User: A glutamate stands out among the isoleucines and valines of the site on my target, a bacterial DUF4358 domain-containing protein. The binder is a nanobody.

Target: MVLPDEFISNYYGVDVSTLDEYVFSMSETAVSAETIAILKSKDSGSTDALAASLQTVIDQKRSEMENYLPDQFQIVDKSSVHVEGNYVYLVISEHADSISQIILDGIR

Starting nanobody: QVQLQESGGGLVQAGGSLRLSCAASGRTDGIFSVGWFRQAPGKEREFVATIILIIDFTYYTDSVKGRFTISRDNAKNTVYLQMNSLKPDDTAVYYCAADKRKFYPGTSSEDYDYWGQGTQVTVSS

The two are predicted to dock like this:
Amino acid sequence: MVLPDEFISNYYGVDVSTLDEYVFSMSETAVSAETIAILKSKDSGSTDALAASLQTVIDQKRSEMENYLPDQFQIVDKSSVHVEGNYVYLVISEHADSISQIILDGIR
Amino acid sequence: QVQLQESGGGLVQAGGSLRLSCAASGRTDGIFSVGWFRQAPGKEREFVATIILIIDFTYYTDSVKGRFTISRDNAKNTVYLQMNSLKPDDTAVYYCAADKRKFYPGTSSEDYDYWGQGTQVTVSS
Repeated sequence: MVLPDEFISNYYGVDVSTLDEYVFSMSETAVSAETIAILKSKDSGSTDALAASLQTVIDQKRSEMENYLPDQFQIVDKSSVHVEGNYVYLVISEHADSISQIILDGIR
Repeated sequence: QVQLQESGGGLVQAGGSLRLSCAASGRTDGIFSVGWFRQAPGKEREFVATIILIIDFTYYTDSVKGRFTISRDNAKNTVYLQMNSLKPDDTAVYYCAADKRKFYPGTSSEDYDYWGQGTQVTVSS
């Protein structure tokens, strides 16, 4: 499901006022770590802070999955935050490598 | 339930242009992305382009990059495929498809939940 602005800001500390465009989506079920976030910053000065905020998504998902859902934990553990120009993005998925490449190619 | 209706197909000479439209109706709230696919006779359906509706993020297969542009009109629940510099190899039935479940810019048919009926594009030499 696509997360509302209040949840993004209050839970993950992403200041949406610094973004031109953004989408943040997560699985509706607690048994799936599937997540996509694509954040286009208004300027490059915010990208480090946005990357740190998306890293908290990974850290929280790792903690939730570590002892309960080993397959989901592996997917989260392989995940990383990507920065390209003014874009900061995160893909947590079984198919993360191919999805991340699609995002990178579309940014160019 | 989402219904998709393509329009704008036809016959055009090589080098020409066409604009396809994909009009969505029904329960259109929550559509994440819309993609275009095409299928030539005797071939598998192949990915052409996709757009994430919320952020206007676009992605194209290599063979159409620079010639085709996917776009949307928020007011009309419509996605467009502008096809320029058309080649005989672009001849196919073109389908639009919508995603409400996968939440990523999919390039496979299985990434899309709803499909239109298709519109024929024929490019003559």

How do they meet?

Model: All structures and binding outcomes here come from computation, not measurement. Numbering runs sequentially along each chain and follows no antibody scheme.

The nanobody uses all three binding loops. Its Phe32 in CDR1 and Ile54 and Ile55 in CDR2 lie against the target's strands around Val23. Its Phe57 and Tyr59 in CDR2 and Tyr104 and Pro105 in CDR3 cover the helical surface around target Ile102.

User: What does Asp56Thr in the binder's CDR2 do?

Model: It is predicted to strengthen binding greatly. Asp56 holds a negative charge close to that glutamate, target Glu21. The neutral threonine instead rests against Glu21 and hydrogen-bonds to it, including through the backbone. The gain probably comes from trading repulsion for polar pairing. This becomes the working design.

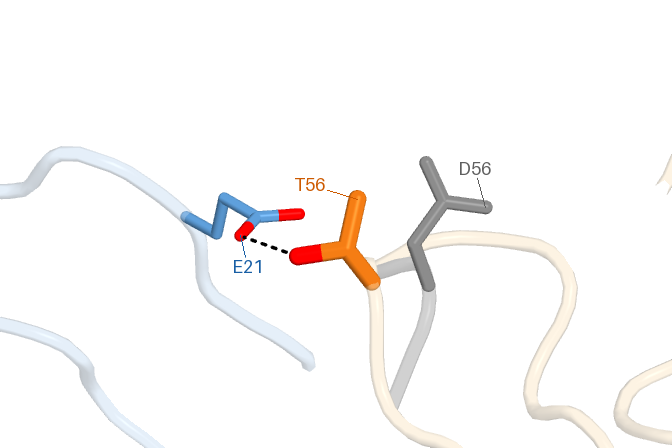
Asp56Thr beside target Glu21, with the old side chain gray, the new one orange and the target blue. These views use one predicted model apiece and draw its polar contacts as dashes; the text counts only contacts that most of the models share.

User: What if we add Ile54Asp and Thr58Ser in CDR2, with Phe103Glu in CDR3?

Model: The result is superior by the score. Where Phe103 lies against target Met1, Val2 and Ser25, Glu103 hydrogen-bonds to the Met1 backbone and to Ser25. Asp54 keeps the contact with target Val23 but loses Val2, position 58 still only grazes target Gly106, and binder Phe32 gains target Ile36. The new hydrogen bonds may explain the improvement, though this round isolates no substitution. All three join the working design.

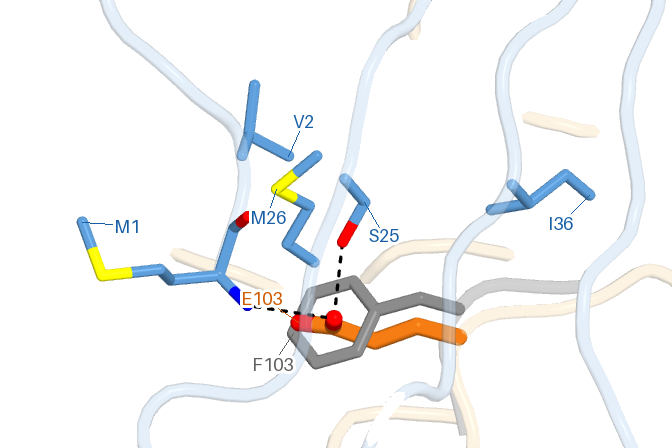
Phe103Glu with target Met1, Val2, Ser25, Met26 and Ile36.

User: How about Tyr104Ile, Pro105Tyr and Thr107Leu, all in CDR3?

Model: That is a far poorer predicted binder. In the working design, Tyr104 sits against target Ile99, while Pro105 and Thr107 meet target Ile102. The variant cannot be placed reliably, so its contacts are unknown. Losing the rigid proline could reshape the loop, but any of the three may be responsible.

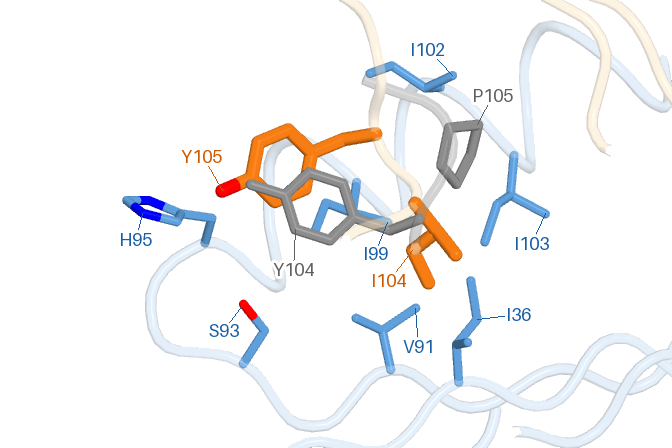
Pro105Tyr and Tyr104Ile laid onto the earlier pose, near target Ile99, Ile102 and Ile103.

User: And Ile52Ser and Thr56Gln in CDR2, together with Pro105Met?

Model: They are predicted to weaken binding sharply, so the working design stays. The round replaces an isoleucine that brushes target Val23 and Ile38, the threonine bonded to target Glu21, and the proline against target Ile102. No dependable arrangement emerges to show which loss matters most.

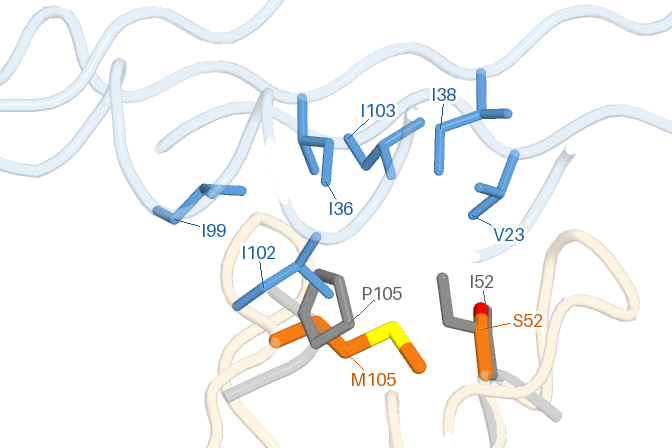
Pro105Met and Ile52Ser overlaid on the earlier pose, with target Val23, Ile38 and Ile102.

User: What happens with Thr56Arg, Tyr59Ser and Glu103Ser?

Model: This variant is far inferior by the score. Arginine could in principle pair with target Glu21, yet it only skims that residue, and the threonine's hydrogen bonds disappear. Ser59 keeps target Ile102 but loses Asp105, while Ser103 gives up the bonds to target Met1 and Ser25.

Elsewhere, binder Phe57 gains target Ile38 and binder Tyr104 gains target His95, but binder Ile55 and Thr107 lose target Tyr22 and Ile102, respectively. The missing hydrogen bonds plausibly account for part of the decline.

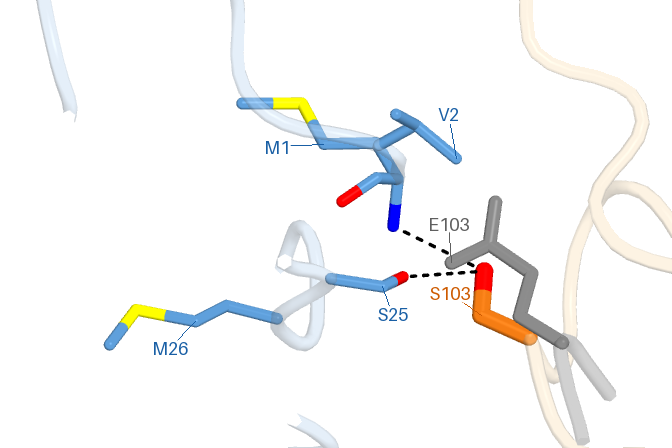
Glu103Ser with target Met1, Val2, Ser25 and Met26.

User: What does Tyr59Gln do by itself?

Model: It makes a much poorer predicted binder. Tyr59 lies against Ile102 and Asp105 on the target helix, and with glutamine the complex has no trustworthy model. A flexible polar chain probably cannot replace the broad face of the ring.

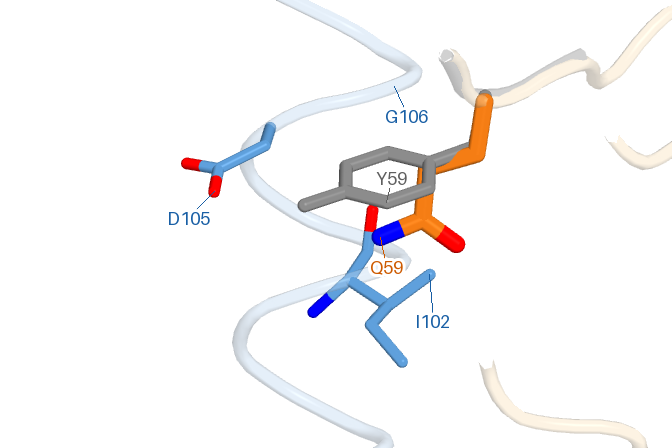
Tyr59Gln placed on the earlier pose, beside target Ile102, Asp105 and Gly106.

User: And Ile52Leu?

Model: It is predicted to weaken binding and is not kept. Ile52 lightly touches target Val23 and Ile38, whereas leucine retains only the faint Ile38 contact. Binder Pro105 also gains target Ile99. These small shifts do not clearly explain the result.

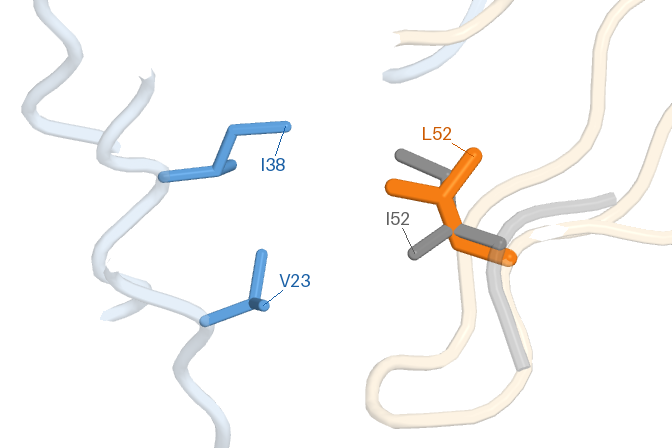
Ile52Leu with target Val23 and Ile38.

User: How does Glu103Thr fare in CDR3?

Model: By the score, it is far inferior. Glu103 hydrogen-bonds to the target's Met1 backbone and Ser25, while threonine makes no lasting contact with the target. Serine also loses those bonds, which suggests that they need glutamate's reach, its carboxylate, or both.

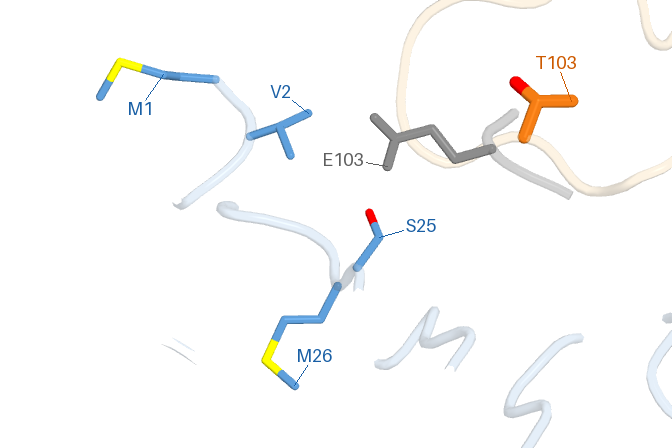
Glu103Thr with target Met1, Val2, Ser25 and Met26.

User: What about Phe57Arg in CDR2?

Model: It is predicted to weaken binding severely. Phe57 nestles against target Ile102, Ile103, Gly106 and Ile107, where glycine's lack of a side chain leaves room on the helix. The arginine variant has no reliable placement, possibly because this greasy patch offers little to compensate for burying a charge.

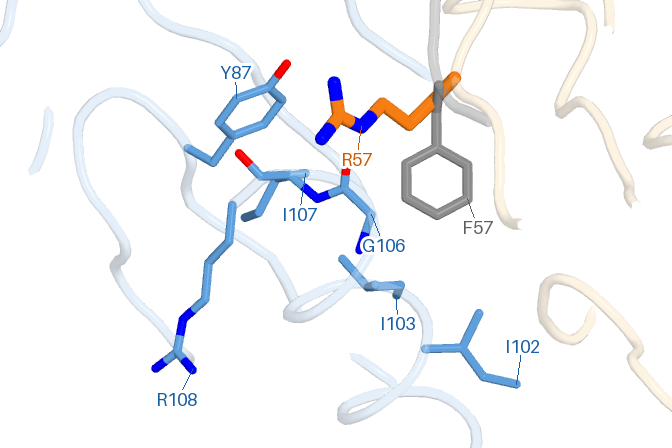
Phe57Arg laid onto the earlier pose, among target Ile102, Ile103, Gly106 and Ile107.

User: Suppose a round spans all three loops, with Phe32Leu, Tyr59Asn and Thr107Val?

Model: That gives a far poorer predicted binder. It removes the Phe32 ring from target Val23 and Ile36 and the Tyr59 ring from target Ile102 and Asp105, and it changes Thr107, which also meets Ile102. The new contacts are uncertain. Lost aromatic surface is a reasonable suspect, although the effects cannot be separated.

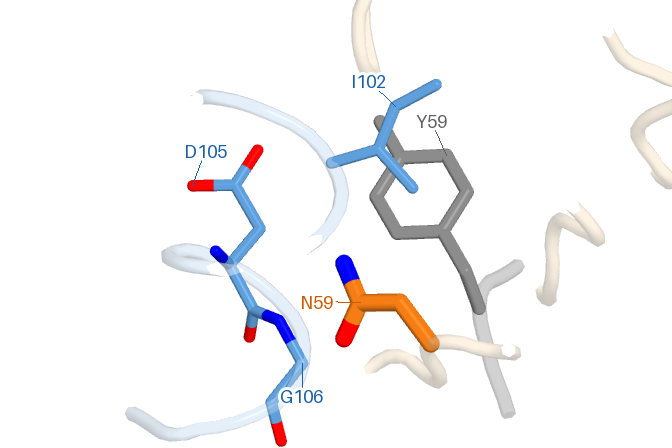
Tyr59Asn with target Ile102, Asp105 and Gly106.

User: What comes of Asp54Thr in CDR2?

Model: Predicted binding is essentially unchanged, and the working design keeps Asp54. Aspartate rests on target Val23, while threonine makes only glancing contact with target Glu21 and Val23. Neither the charge nor the closer packing seems essential here.

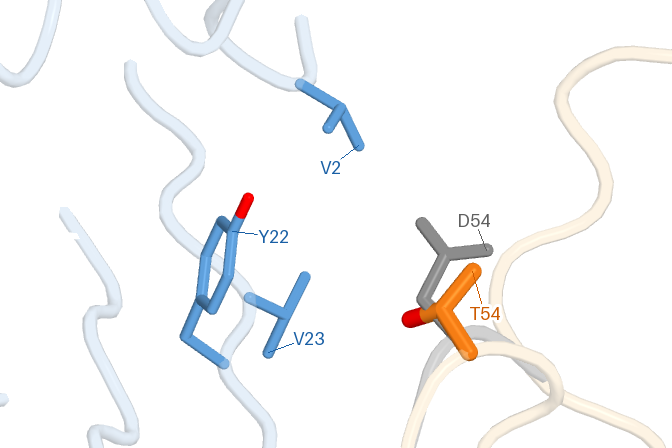
Asp54Thr with target Val2, Tyr22 and Val23.

User: And Tyr59Phe?

Model: The two are about level by the score, so Tyr59 stays. Phenylalanine covers target Ile102 and Asp105 just as tyrosine does. Set beside the decline with glutamine, and the combined rounds containing serine or asparagine, this suggests that the ring matters and the hydroxyl is dispensable.

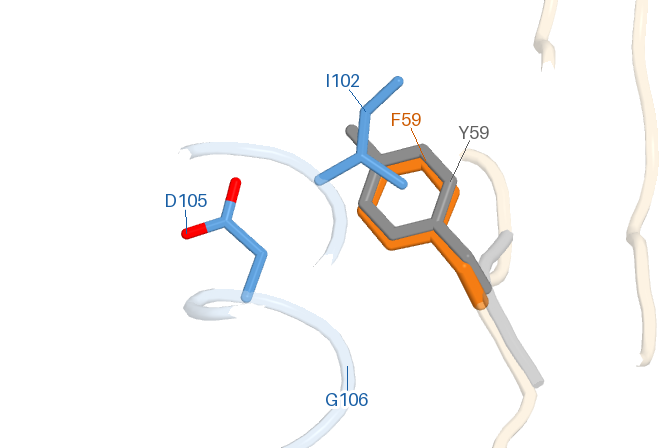
Tyr59Phe with target Ile102, Asp105 and Gly106.

User: What do Glu103Asp, Tyr104Ser and Thr107Asp do to CDR3?

Model: Together they are predicted to weaken binding greatly. No convincing complex is modelled, so explanations rest on the old contacts. Aspartate may be too short to reach target Met1 and Ser25, serine offers target Ile99 less surface than tyrosine, and Asp107 could put a charge beside target Ile102.

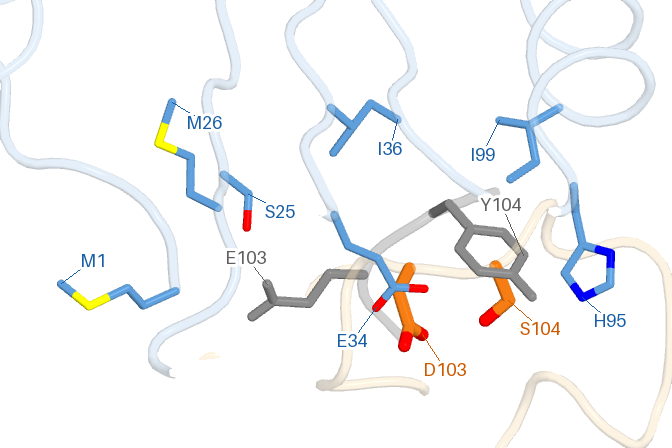
Glu103Asp and Tyr104Ser overlaid on the earlier pose, with target Met1, Ser25, His95 and Ile99.

User: How does Phe57Tyr compare with the working design?

Model: It is far inferior by the score, and its position on the target is unresolved. Phe57 sits against target Ile102, Ile103, Gly106 and Ile107, where an added hydroxyl may lack room or a hydrogen-bond partner. As with arginine, a longer and more polar side chain seems unsuitable, even though the same hydroxyl makes little difference at binder position 59.

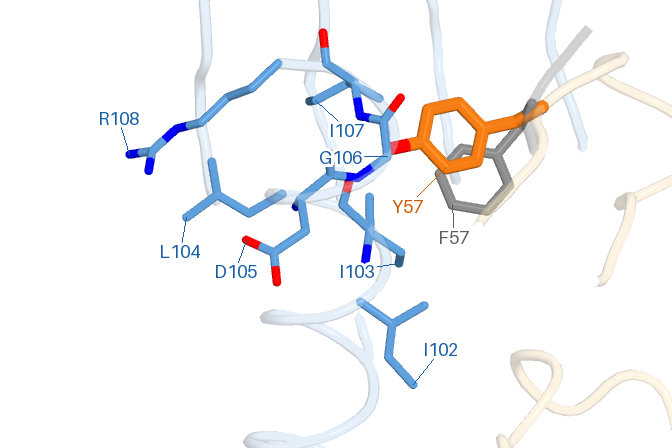
Phe57Tyr placed on the earlier pose, with target Ile102, Ile103, Gly106 and Ile107.

User: What about combining Phe32Leu, Ile55Val and Pro105Trp?

Model: The combination is a much poorer predicted binder, with no settled pose. It shrinks Phe32, which covers target Val23 and Ile36, and Ile55, which covers target Glu21, Tyr22, Val23 and Ile38. It also puts a bulky ring where proline meets target Ile102. All remain hydrophobic, so shape probably matters at one or more of these positions.

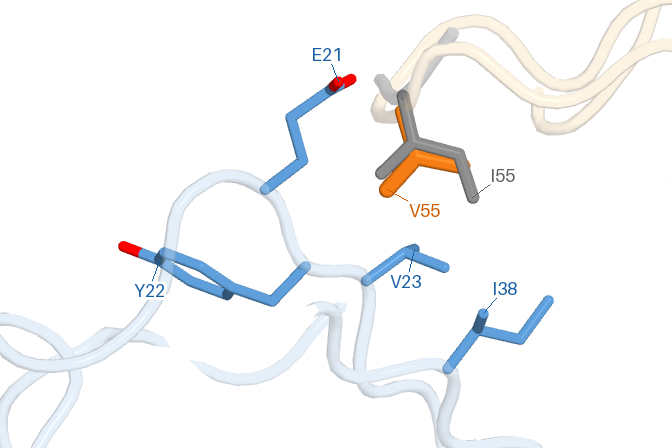
Ile55Val laid onto the earlier pose, with target Glu21, Tyr22, Val23 and Ile38.

User: And Phe32Val alone, in CDR1?

Model: It is predicted to weaken binding sharply. Phenylalanine spans target Val23 and Ile36, and valine is probably too short to do so, although the model is too uncertain to show it. Both rounds containing Phe32Leu are consistent with a need for the ring.

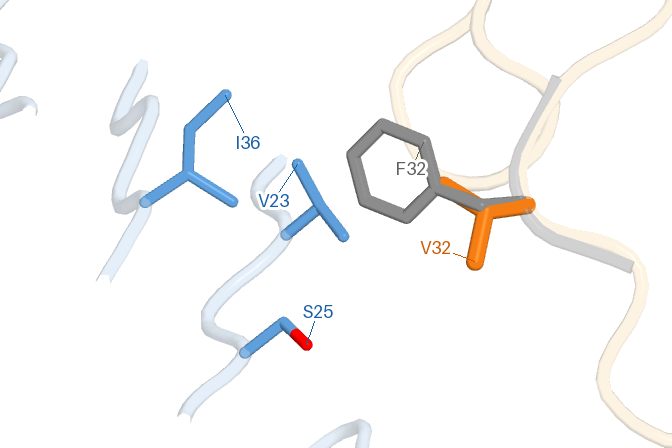
Phe32Val overlaid on the earlier pose, with target Val23, Ser25 and Ile36.

User: What does Ile55Lys do in CDR2?

Model: By the score, it is far inferior. Ile55 fits against target Glu21, Tyr22, Val23 and Ile38, while the lysine variant finds no dependable fit. Despite the nearby glutamate, this spot appears to favor compact nonpolar packing over a long, charged chain.

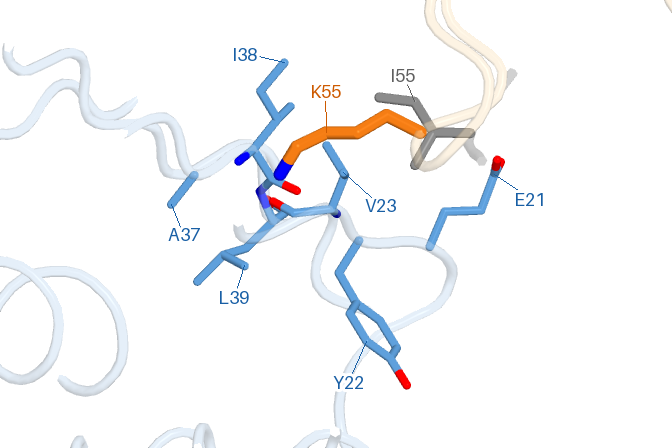
Ile55Lys placed on the earlier pose, with target Glu21, Tyr22, Val23 and Ile38.

User: And Ile55Asn, Phe57Tyr and Tyr104Leu together?

Model: They yield a far poorer predicted binder whose contacts cannot be assigned. The substitutions alter the residues facing the target's strands around Val23, its helix around Gly106, and its Ile99. Phe57Tyr alone already causes a large decline, so this round says little about the other two.

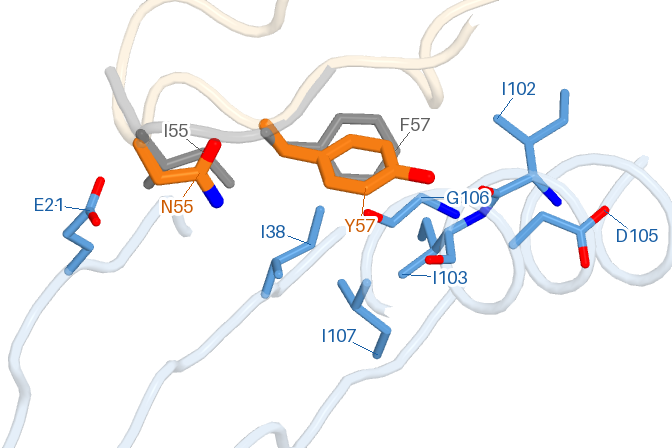
Phe57Tyr and Ile55Asn laid onto the earlier pose, with target Glu21, Ile38, Ile102 and Gly106.

User: Which design comes out best overall?

Model: The working design carrying Ile54Asp, Asp56Thr, Thr58Ser and Phe103Glu. It is a far better predicted binder than the starting nanobody, and its interface is modelled with moderate confidence.

Final design: QVQLQESGGGLVQAGGSLRLSCAASGRTDGIFSVGWFRQAPGKEREFVATIILDITFSYYTDSVKGRFTISRDNAKNTVYLQMNSLKPDDTAVYYCAADKRKEYPGTSSEDYDYWGQGTQVTVSS

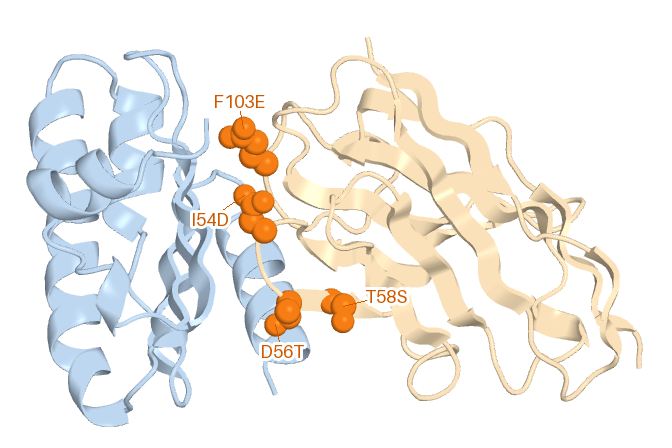
The whole final complex, with the target pale blue, the binder pale orange and the side chains that differ from the start as orange spheres.

User: So what does this target want from a binder?

Model: The predictions favor closely fitted hydrophobic contacts supported by hydrogen bonds. Against the target's strands, that means the binder's Phe32 ring and the branched, nonpolar Ile55. Against the helix, it means phenylalanine at binder position 57 and either tyrosine or phenylalanine at 59. Binder Tyr104, Pro105 and Thr107 cover target Ile99 and Ile102, though they change only in combinations, so their individual needs remain uncertain.

For polar contacts, the predictions favor a small, neutral hydrogen-bonding residue, Thr56, beside target Glu21, and the long, acidic Glu103 reaching target Met1 and Ser25. Binder position 54 accepts aspartate or threonine, while 52 prefers isoleucine to leucine.

They disfavor a negative charge at binder position 56, a positive charge at 55 or 57, a hydroxyl on the Phe57 ring, a short side chain at 103, and loss of the rings at 32 or 59.